# Designing a minibinder against a Nitrincola STAS domain protein

The starting design is a helical minibinder of 86 residues that lays helices 1 and 4 against a STAS domain-containing protein from Nitrincola. Every structure and outcome here is computed, and none is measured.

Target sequence: MSKVELKESTLYLSGDIVFATVVDMRDTLIELMNAQSRDAKLSVDFSGVGRVDSSALSLWLCGLRAAKNQNIQLTPLSVPPDLRSISELVGFEMTAH

Starting design: SDIISEALIAALLRLADDFMEYVKKDDPGAEKEAREFIKKLRKKLESGNATRSEIKKFLKKRLKKKGIPSSLKVMIDQMIDTIDML

The two are predicted to dock like this:
Amino acid sequence: MSKVELKESTLYLSGDIVFATVVDMRDTLIELMNAQSRDAKLSVDFSGVGRVDSSALSLWLCGLRAAKNQNIQLTPLSVPPDLRSISELVGFEMTAH
Amino acid sequence: SDIISEALIAALLRLADDFMEYVKKDDPGAEKEAREFIKKLRKKLESGNATRSEIKKFLKKRLKKKGIPSSLKVMIDQMIDTIDML
């Protein structure tokens, strides 16, 4: 089962991030980020993620929008190769923002 | 410029392709409506002169129609997010 959990300053993503799972993950991600202090520094850890499709890039972009609204620095950790490939195909770098 | 970039077009078309694979497998009842909508969207995106504003309006207009399959709503929401961030 796909999950988003916050532990300390790290958002841990687990399970598949695909069209079937992404809406619940997005809702949880946004809720957790909105509870953070302005100017926080957060990491998003993808090490527990299984399969990805383009929904995973969309989830990351949604996280970046939430981070921008709160002036949060958002850093991706352990980005899956398939997600990195999707981001590179469209000319987008998965880096700290 | 408000003209939608090639990178953004690629991102949206990749989302559409992944969505069609999902629909064919997991929501076949929505397949015909999804295919027809994506065909219109591809035509607009590949025209060479679409703007970000025009594509967002096209997407939002579809959200307002009654009876939208929930899977199609998810794709459209993701596309709008992508336009806003890229």

On binder helix 1, A11 and R14 rest on target V90 and I86, L15 and D18 meet target S54, and F19 and Y22 lean on the target's own F19, in a loop. Binder helix 4 runs from that loop along the target helix bearing S58, L61 and R65. Each design below is made from, and compared with, the best design so far.

## Along both binder helices

The first design changes R to K at position 14 and M to F at position 75, where the original residues touch target I86 and F19, respectively. All told, the variant is predicted to bind about the same, and the starting design stays. K14 leaves target I86 and only grazes S54, while F75 keeps the contact with target F19.

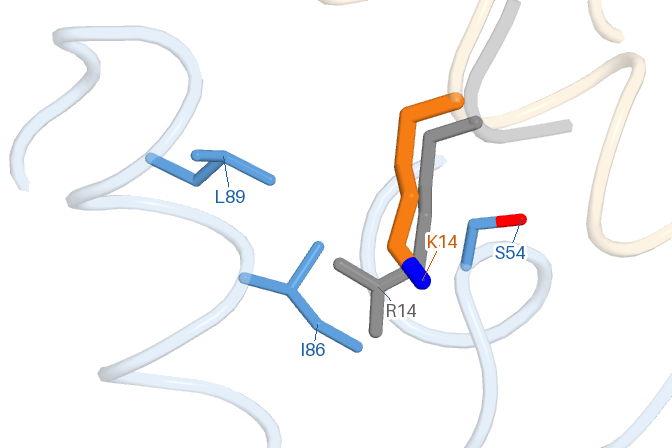
R to K at position 14 near target S54, I86 and L89, with the old side chain gray, the new one orange and target residues blue. Throughout, dashed lines are the polar contacts of just the one model drawn; some don't hold up in repeat predictions, and the text doesn't count them.

Y to F at position 22 removes the hydroxyl from a ring lying on target F19 and A20. In the predictions, the substitution appears neutral, and it is not kept. F22 touches the same residues, suggesting that the hydroxyl adds little.

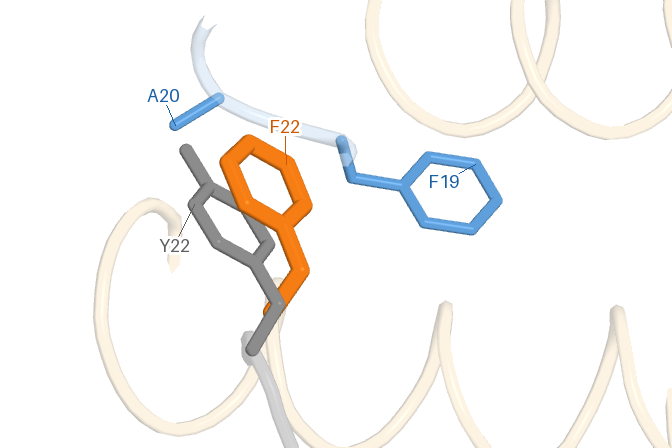
Y to F at position 22, beside target F19 and A20.

A to V at position 7 comes with M to W at position 85. A7 skims target V90, and M85 lies against target L61, L64 and R65. Edited this way, the binder is expected to bind about as strongly, so neither substitution stays. W85 also reaches target K68, but binder D81 loses its salt bridge to target R65, possibly offsetting any gain.

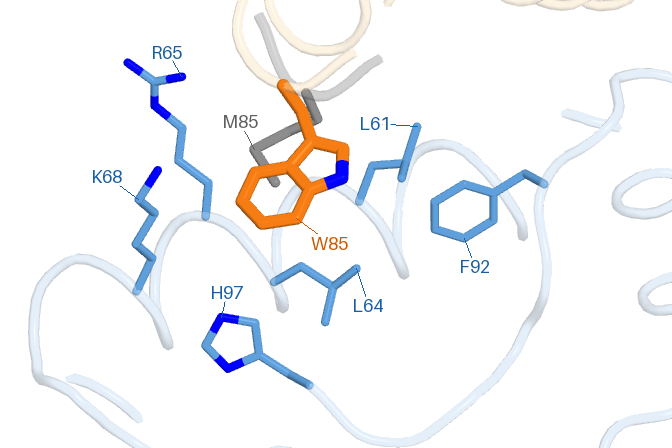
M to W at position 85, with target L61, L64, R65 and K68.

S to L at position 71 alters a helix 4 residue with no lasting target contact. All told, modelled binding is essentially unchanged, and serine stays. Leucine finds no steady partner either, so its extra nonpolar surface probably goes unused.

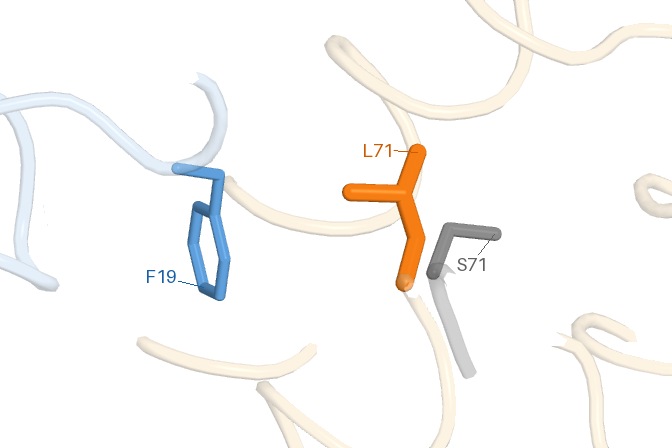
S to L at position 71, with target F19.

## The target's L89 and V90 patch

A to G at position 11 removes a methyl group that sits on target V90. By computation, this appears to boost binding greatly, and the variant becomes the best design so far. G11 itself hardly meets the target, but binder A7 and L86 now settle on target V90, and binder A10 on target L89. Although glycine usually destabilizes a helix, its small size may let these surfaces draw closer.

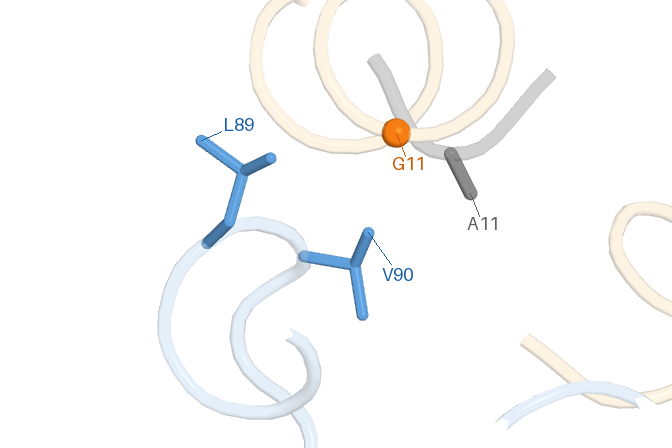
A to G at position 11, facing target L89 and V90.

## Around target F19, S54 and S58

Q to R at position 78 is paired with L to Y at position 86. Q78 contacts target F19, S55 and S58, while the terminal L86 contacts target L61, V90 and F92. With these substitutions, the binder is predicted to bind far less strongly, and both are dropped. No reliable bound arrangement emerges, so contacts cannot explain the loss. Burying a charge at 78 or crowding the patch at 86 could contribute.

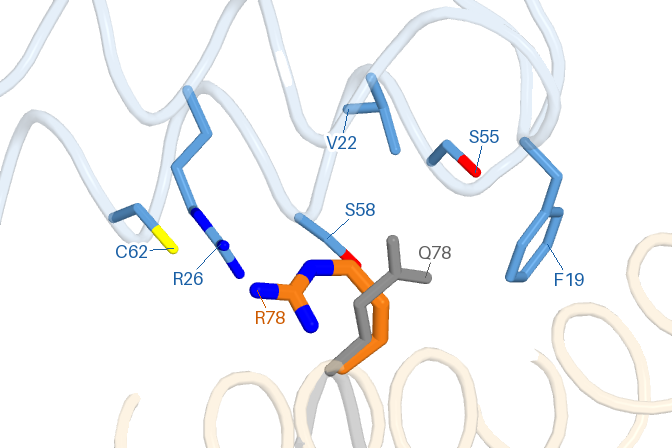
Q to R at position 78, overlaid on the earlier design's pose, with target F19, V22, S55 and S58.

Y to F at position 22 returns, now with Q to M at position 78. Y22 touches target F19 and A20, and Q78 touches target F19, S55 and S58. All told, the variant is predicted to bind much more strongly, and both substitutions carry forward. Both new residues retain those contacts, and M78 adds target V22. Since F22 alone was neutral earlier, methionine probably supplies the gain, suiting this partly nonpolar site better than an amide does.

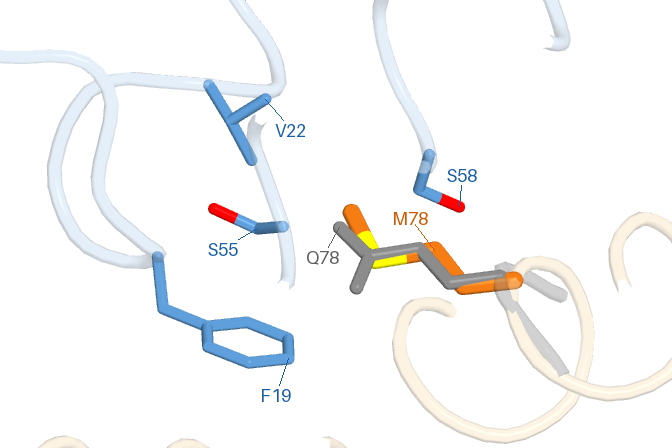
Q to M at position 78, among target F19, V22, S55 and S58.

The next design changes R to Y at position 14 and D to A at position 18. R14 now rests on target L89, while D18 touches target F19 and D53 and hydrogen bonds to target S54, including its backbone. In the modelling, the pair appears to compromise binding severely and is discarded. Y14 covers target L89 and V90, but A18 only brushes S54. The lost hydrogen bonds are a plausible cause, though this design cannot separate the substitutions.

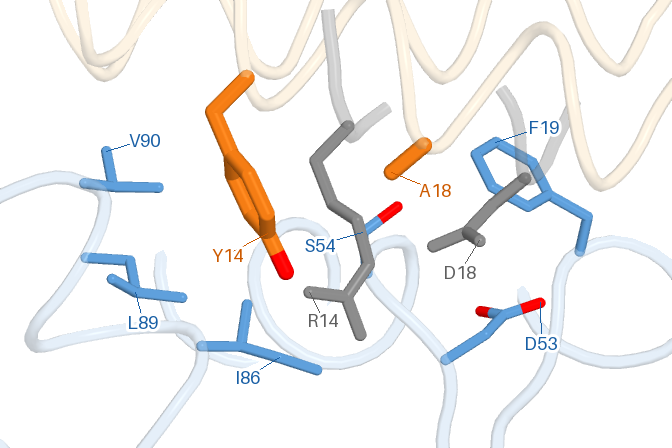
D to A at position 18 and R to Y at position 14, with target D53, S54, L89 and V90.

M to Y at position 78 puts a ring where methionine meets target F19, V22, S55 and S58. So edited, the binder is expected to hold about as tightly, and methionine stays. Y78 trades target S55 for C62 and keeps the rest, which suggests room for a larger, mostly nonpolar side chain.

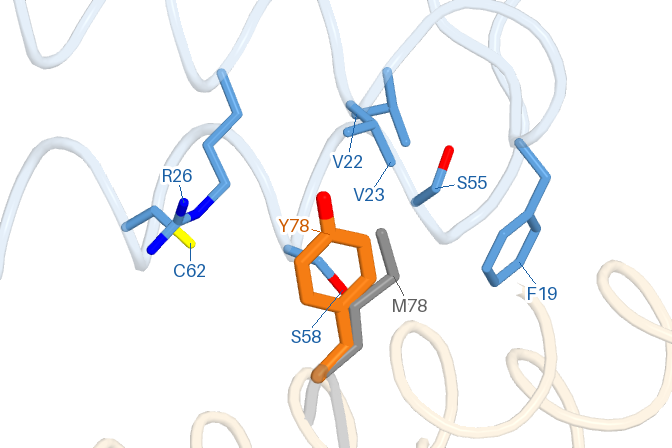
M to Y at position 78, with target F19, V22, S55, S58 and C62.

## From target R65 across to D53

M to H at position 78 accompanies D to W at position 81. M78 sits among target F19, V22, S55 and S58, and D81 forms a salt bridge with target R65. All told, computed binding is far weaker, and neither is kept. H78 retains only target V22 and S58, and W81 touches target C62 instead of R65. Reduced nonpolar packing, the missing charge pair or both may be responsible.

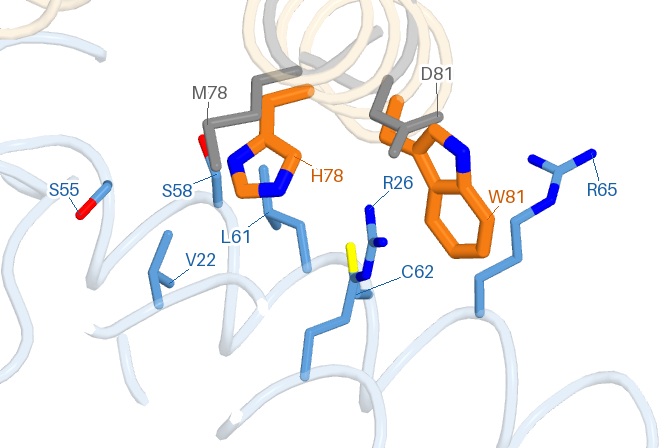
M to H at position 78 and D to W at position 81, with target V22, S58, C62 and R65.

M to W at position 75 and D to G at position 81 replace residues that engage target F19 and R65, respectively. By prediction, the combination appears to impair binding greatly and is set aside. W75 still meets target F19, but binder L15 and D18 lose touch with it, and G81 cannot form the salt bridge. The bulky ring may displace its neighbours, and glycine may also loosen helix 4.

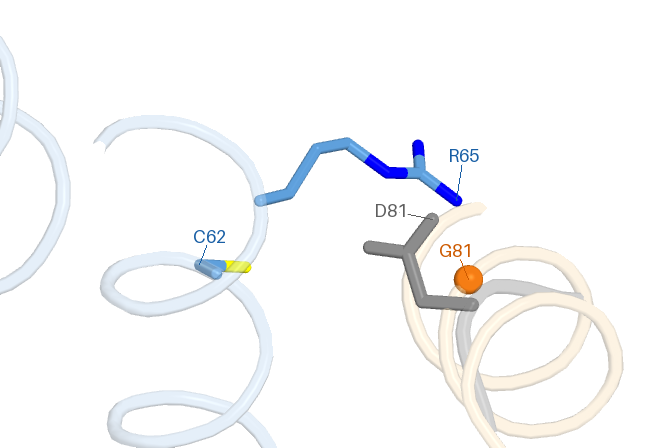
D to G at position 81, near target C62 and R65.

On helix 1, L to D at position 15 joins F to I at position 19. Both original residues press on target F19, and L15 also meets target S54. If the binder is changed this way, it is expected to bind far less strongly, so both originals remain. The variant has no dependable placement on the target. A carboxylate in this nonpolar cluster is plausibly costly, though losing the binder's ring could matter too.

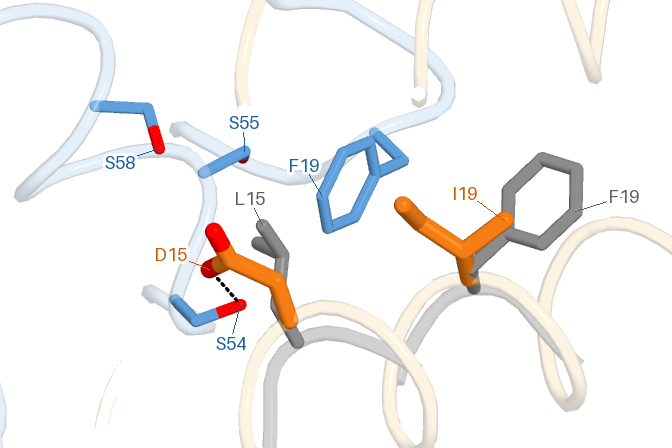
L to D at position 15 and F to I at position 19, with target F19, S54, S55 and S58.

D to S at position 18 shortens the residue that hydrogen bonds to target S54 and removes a negative charge close to target D53. All told, the variant is predicted to bind much more weakly, and aspartate stays. S18 touches target D53 but makes no hydrogen bond to S54. As alanine also lost these bonds, they seem to outweigh any repulsion between the aspartates.

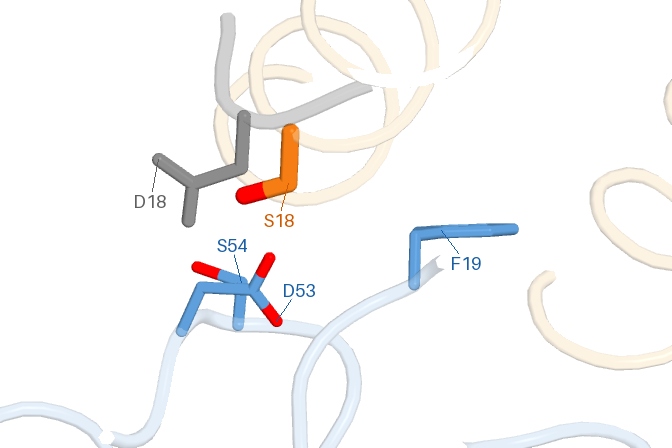
D to S at position 18, beside target F19, D53 and S54.

D to N at position 81 is combined with L to E at position 86. D81 pairs with target R65, and L86 lies on target V90 and F92. In the calculations, this design appears to weaken binding sharply and is not adopted. N81 offers target R65 a hydrogen bond in place of the salt bridge, and E86 scarcely reaches target V90. Either the lost charge pair or a new charge beside a nonpolar patch could account for the drop.

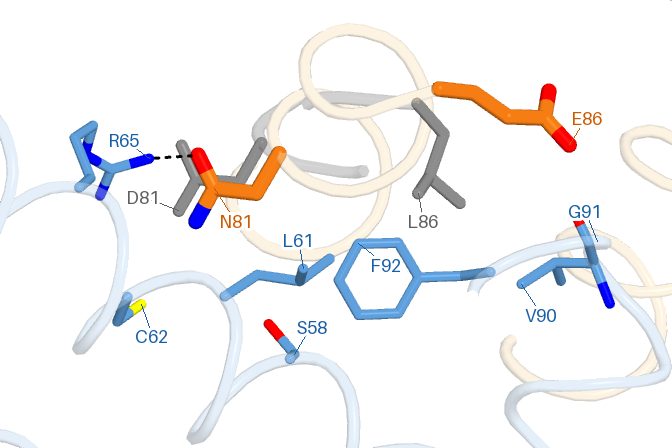
D to N at position 81 and L to E at position 86, with target R65, V90 and F92.

## Target L61 and the interface rim

V to N at position 74 comes with T to F at position 82. V74 touches target V23, while T82 only grazes target S58 and L61. With both substitutions, the binder is predicted to bind more strongly and becomes the best design so far. N74 stays on target V23, and F82 spreads over target L57, S58 and L61. The ring plausibly fills space that threonine left open, but neither substitution is tested alone.

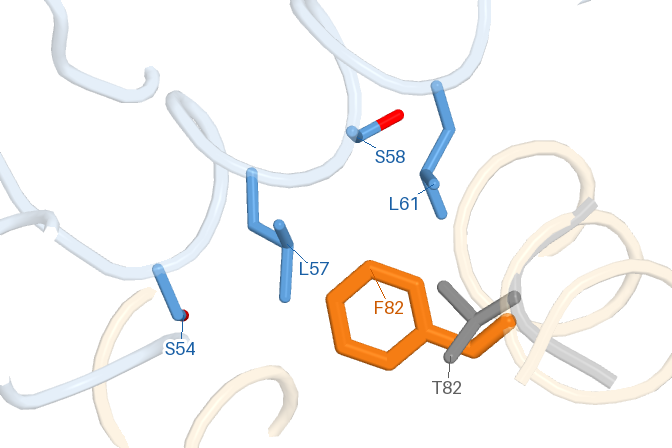
T to F at position 82, with target S54, L57, S58 and L61.

M to L at position 85 swaps a flexible side chain on target L61 and R65 for a branched one. All told, predicted binding is about the same, and methionine remains. L85 has the same partners, so either nonpolar shape seems adequate.

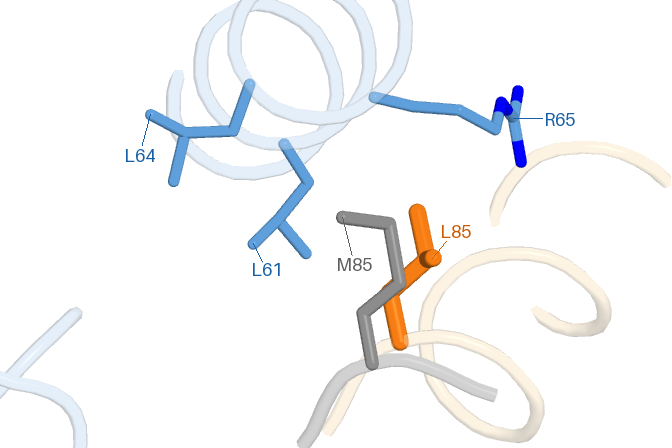
M to L at position 85, near target L61, L64 and R65.

A to L at position 7 is tried with L to P at position 86. A7 meets target V90, and L86 meets target L61, V90 and F92. As modelled, the pair appears neutral and is not carried forward. L7 stays on target V90, while P86 keeps only target F92. New contacts elsewhere, including binder F82 on target V90, may compensate.

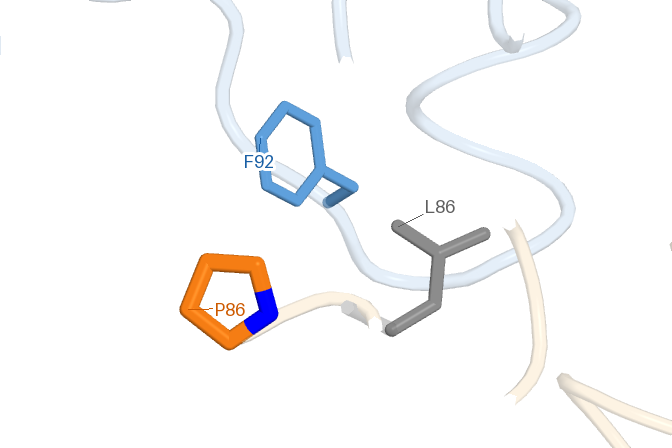
L to P at position 86 beside target F92, with the old binder overlaid on the new pose.

A to G at position 7 and F to S at position 22 shrink the residues lying on target V90 and on target F19 and A20, respectively. Edited like this, the binder is expected to bind about as strongly, and neither is kept. G7 skims target L89 and V90, and S22 retains target F19 but loses A20. The surrendered contacts probably contribute little.

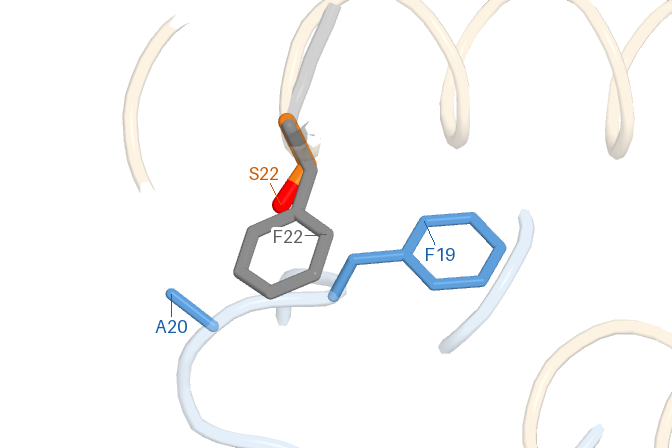
F to S at position 22, with target F19 and A20.

## The whole interface

The best design overall carries G11, F22, N74, M78 and F82. It has a confidently modelled interface and is predicted to bind far more strongly than the starting design.

Final design: SDIISEALIAGLLRLADDFMEFVKKDDPGAEKEAREFIKKLRKKLESGNATRSEIKKFLKKRLKKKGIPSSLKNMIDMMIDFIDML

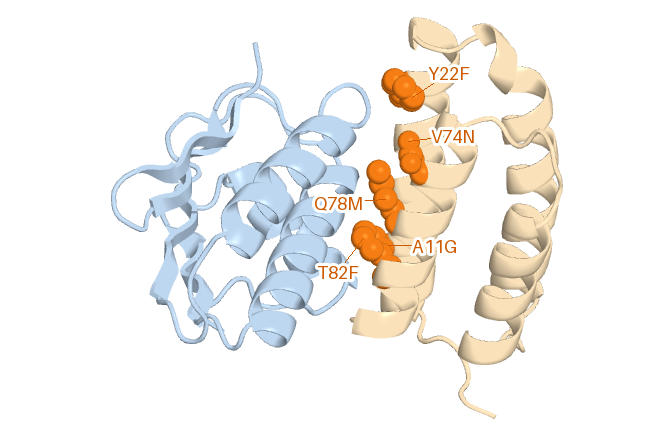
The final complex, with the target pale blue, the binder pale orange and side chains that differ from the start as orange spheres.

On binder helix 1, the predictions favor glycine at 11, opposite target L89 and V90, and aspartate at 18 to hydrogen bond with target S54. On helix 4, they favor methionine or tyrosine at 78, against target F19 and S58. Evidence from paired substitutions is less certain, but supports nonpolar residues at binder positions 15 and 19, an aromatic ring at 82 over target L57 and L61, and aspartate at 81 facing target R65.

Binder positions 7, 22, 71 and 85 appear tolerant of the changes tried. The predictions argue against removing the aspartates at 18 and 81 and, more tentatively, against placing charge at 15, 78 or 86, where the target offers nonpolar surface.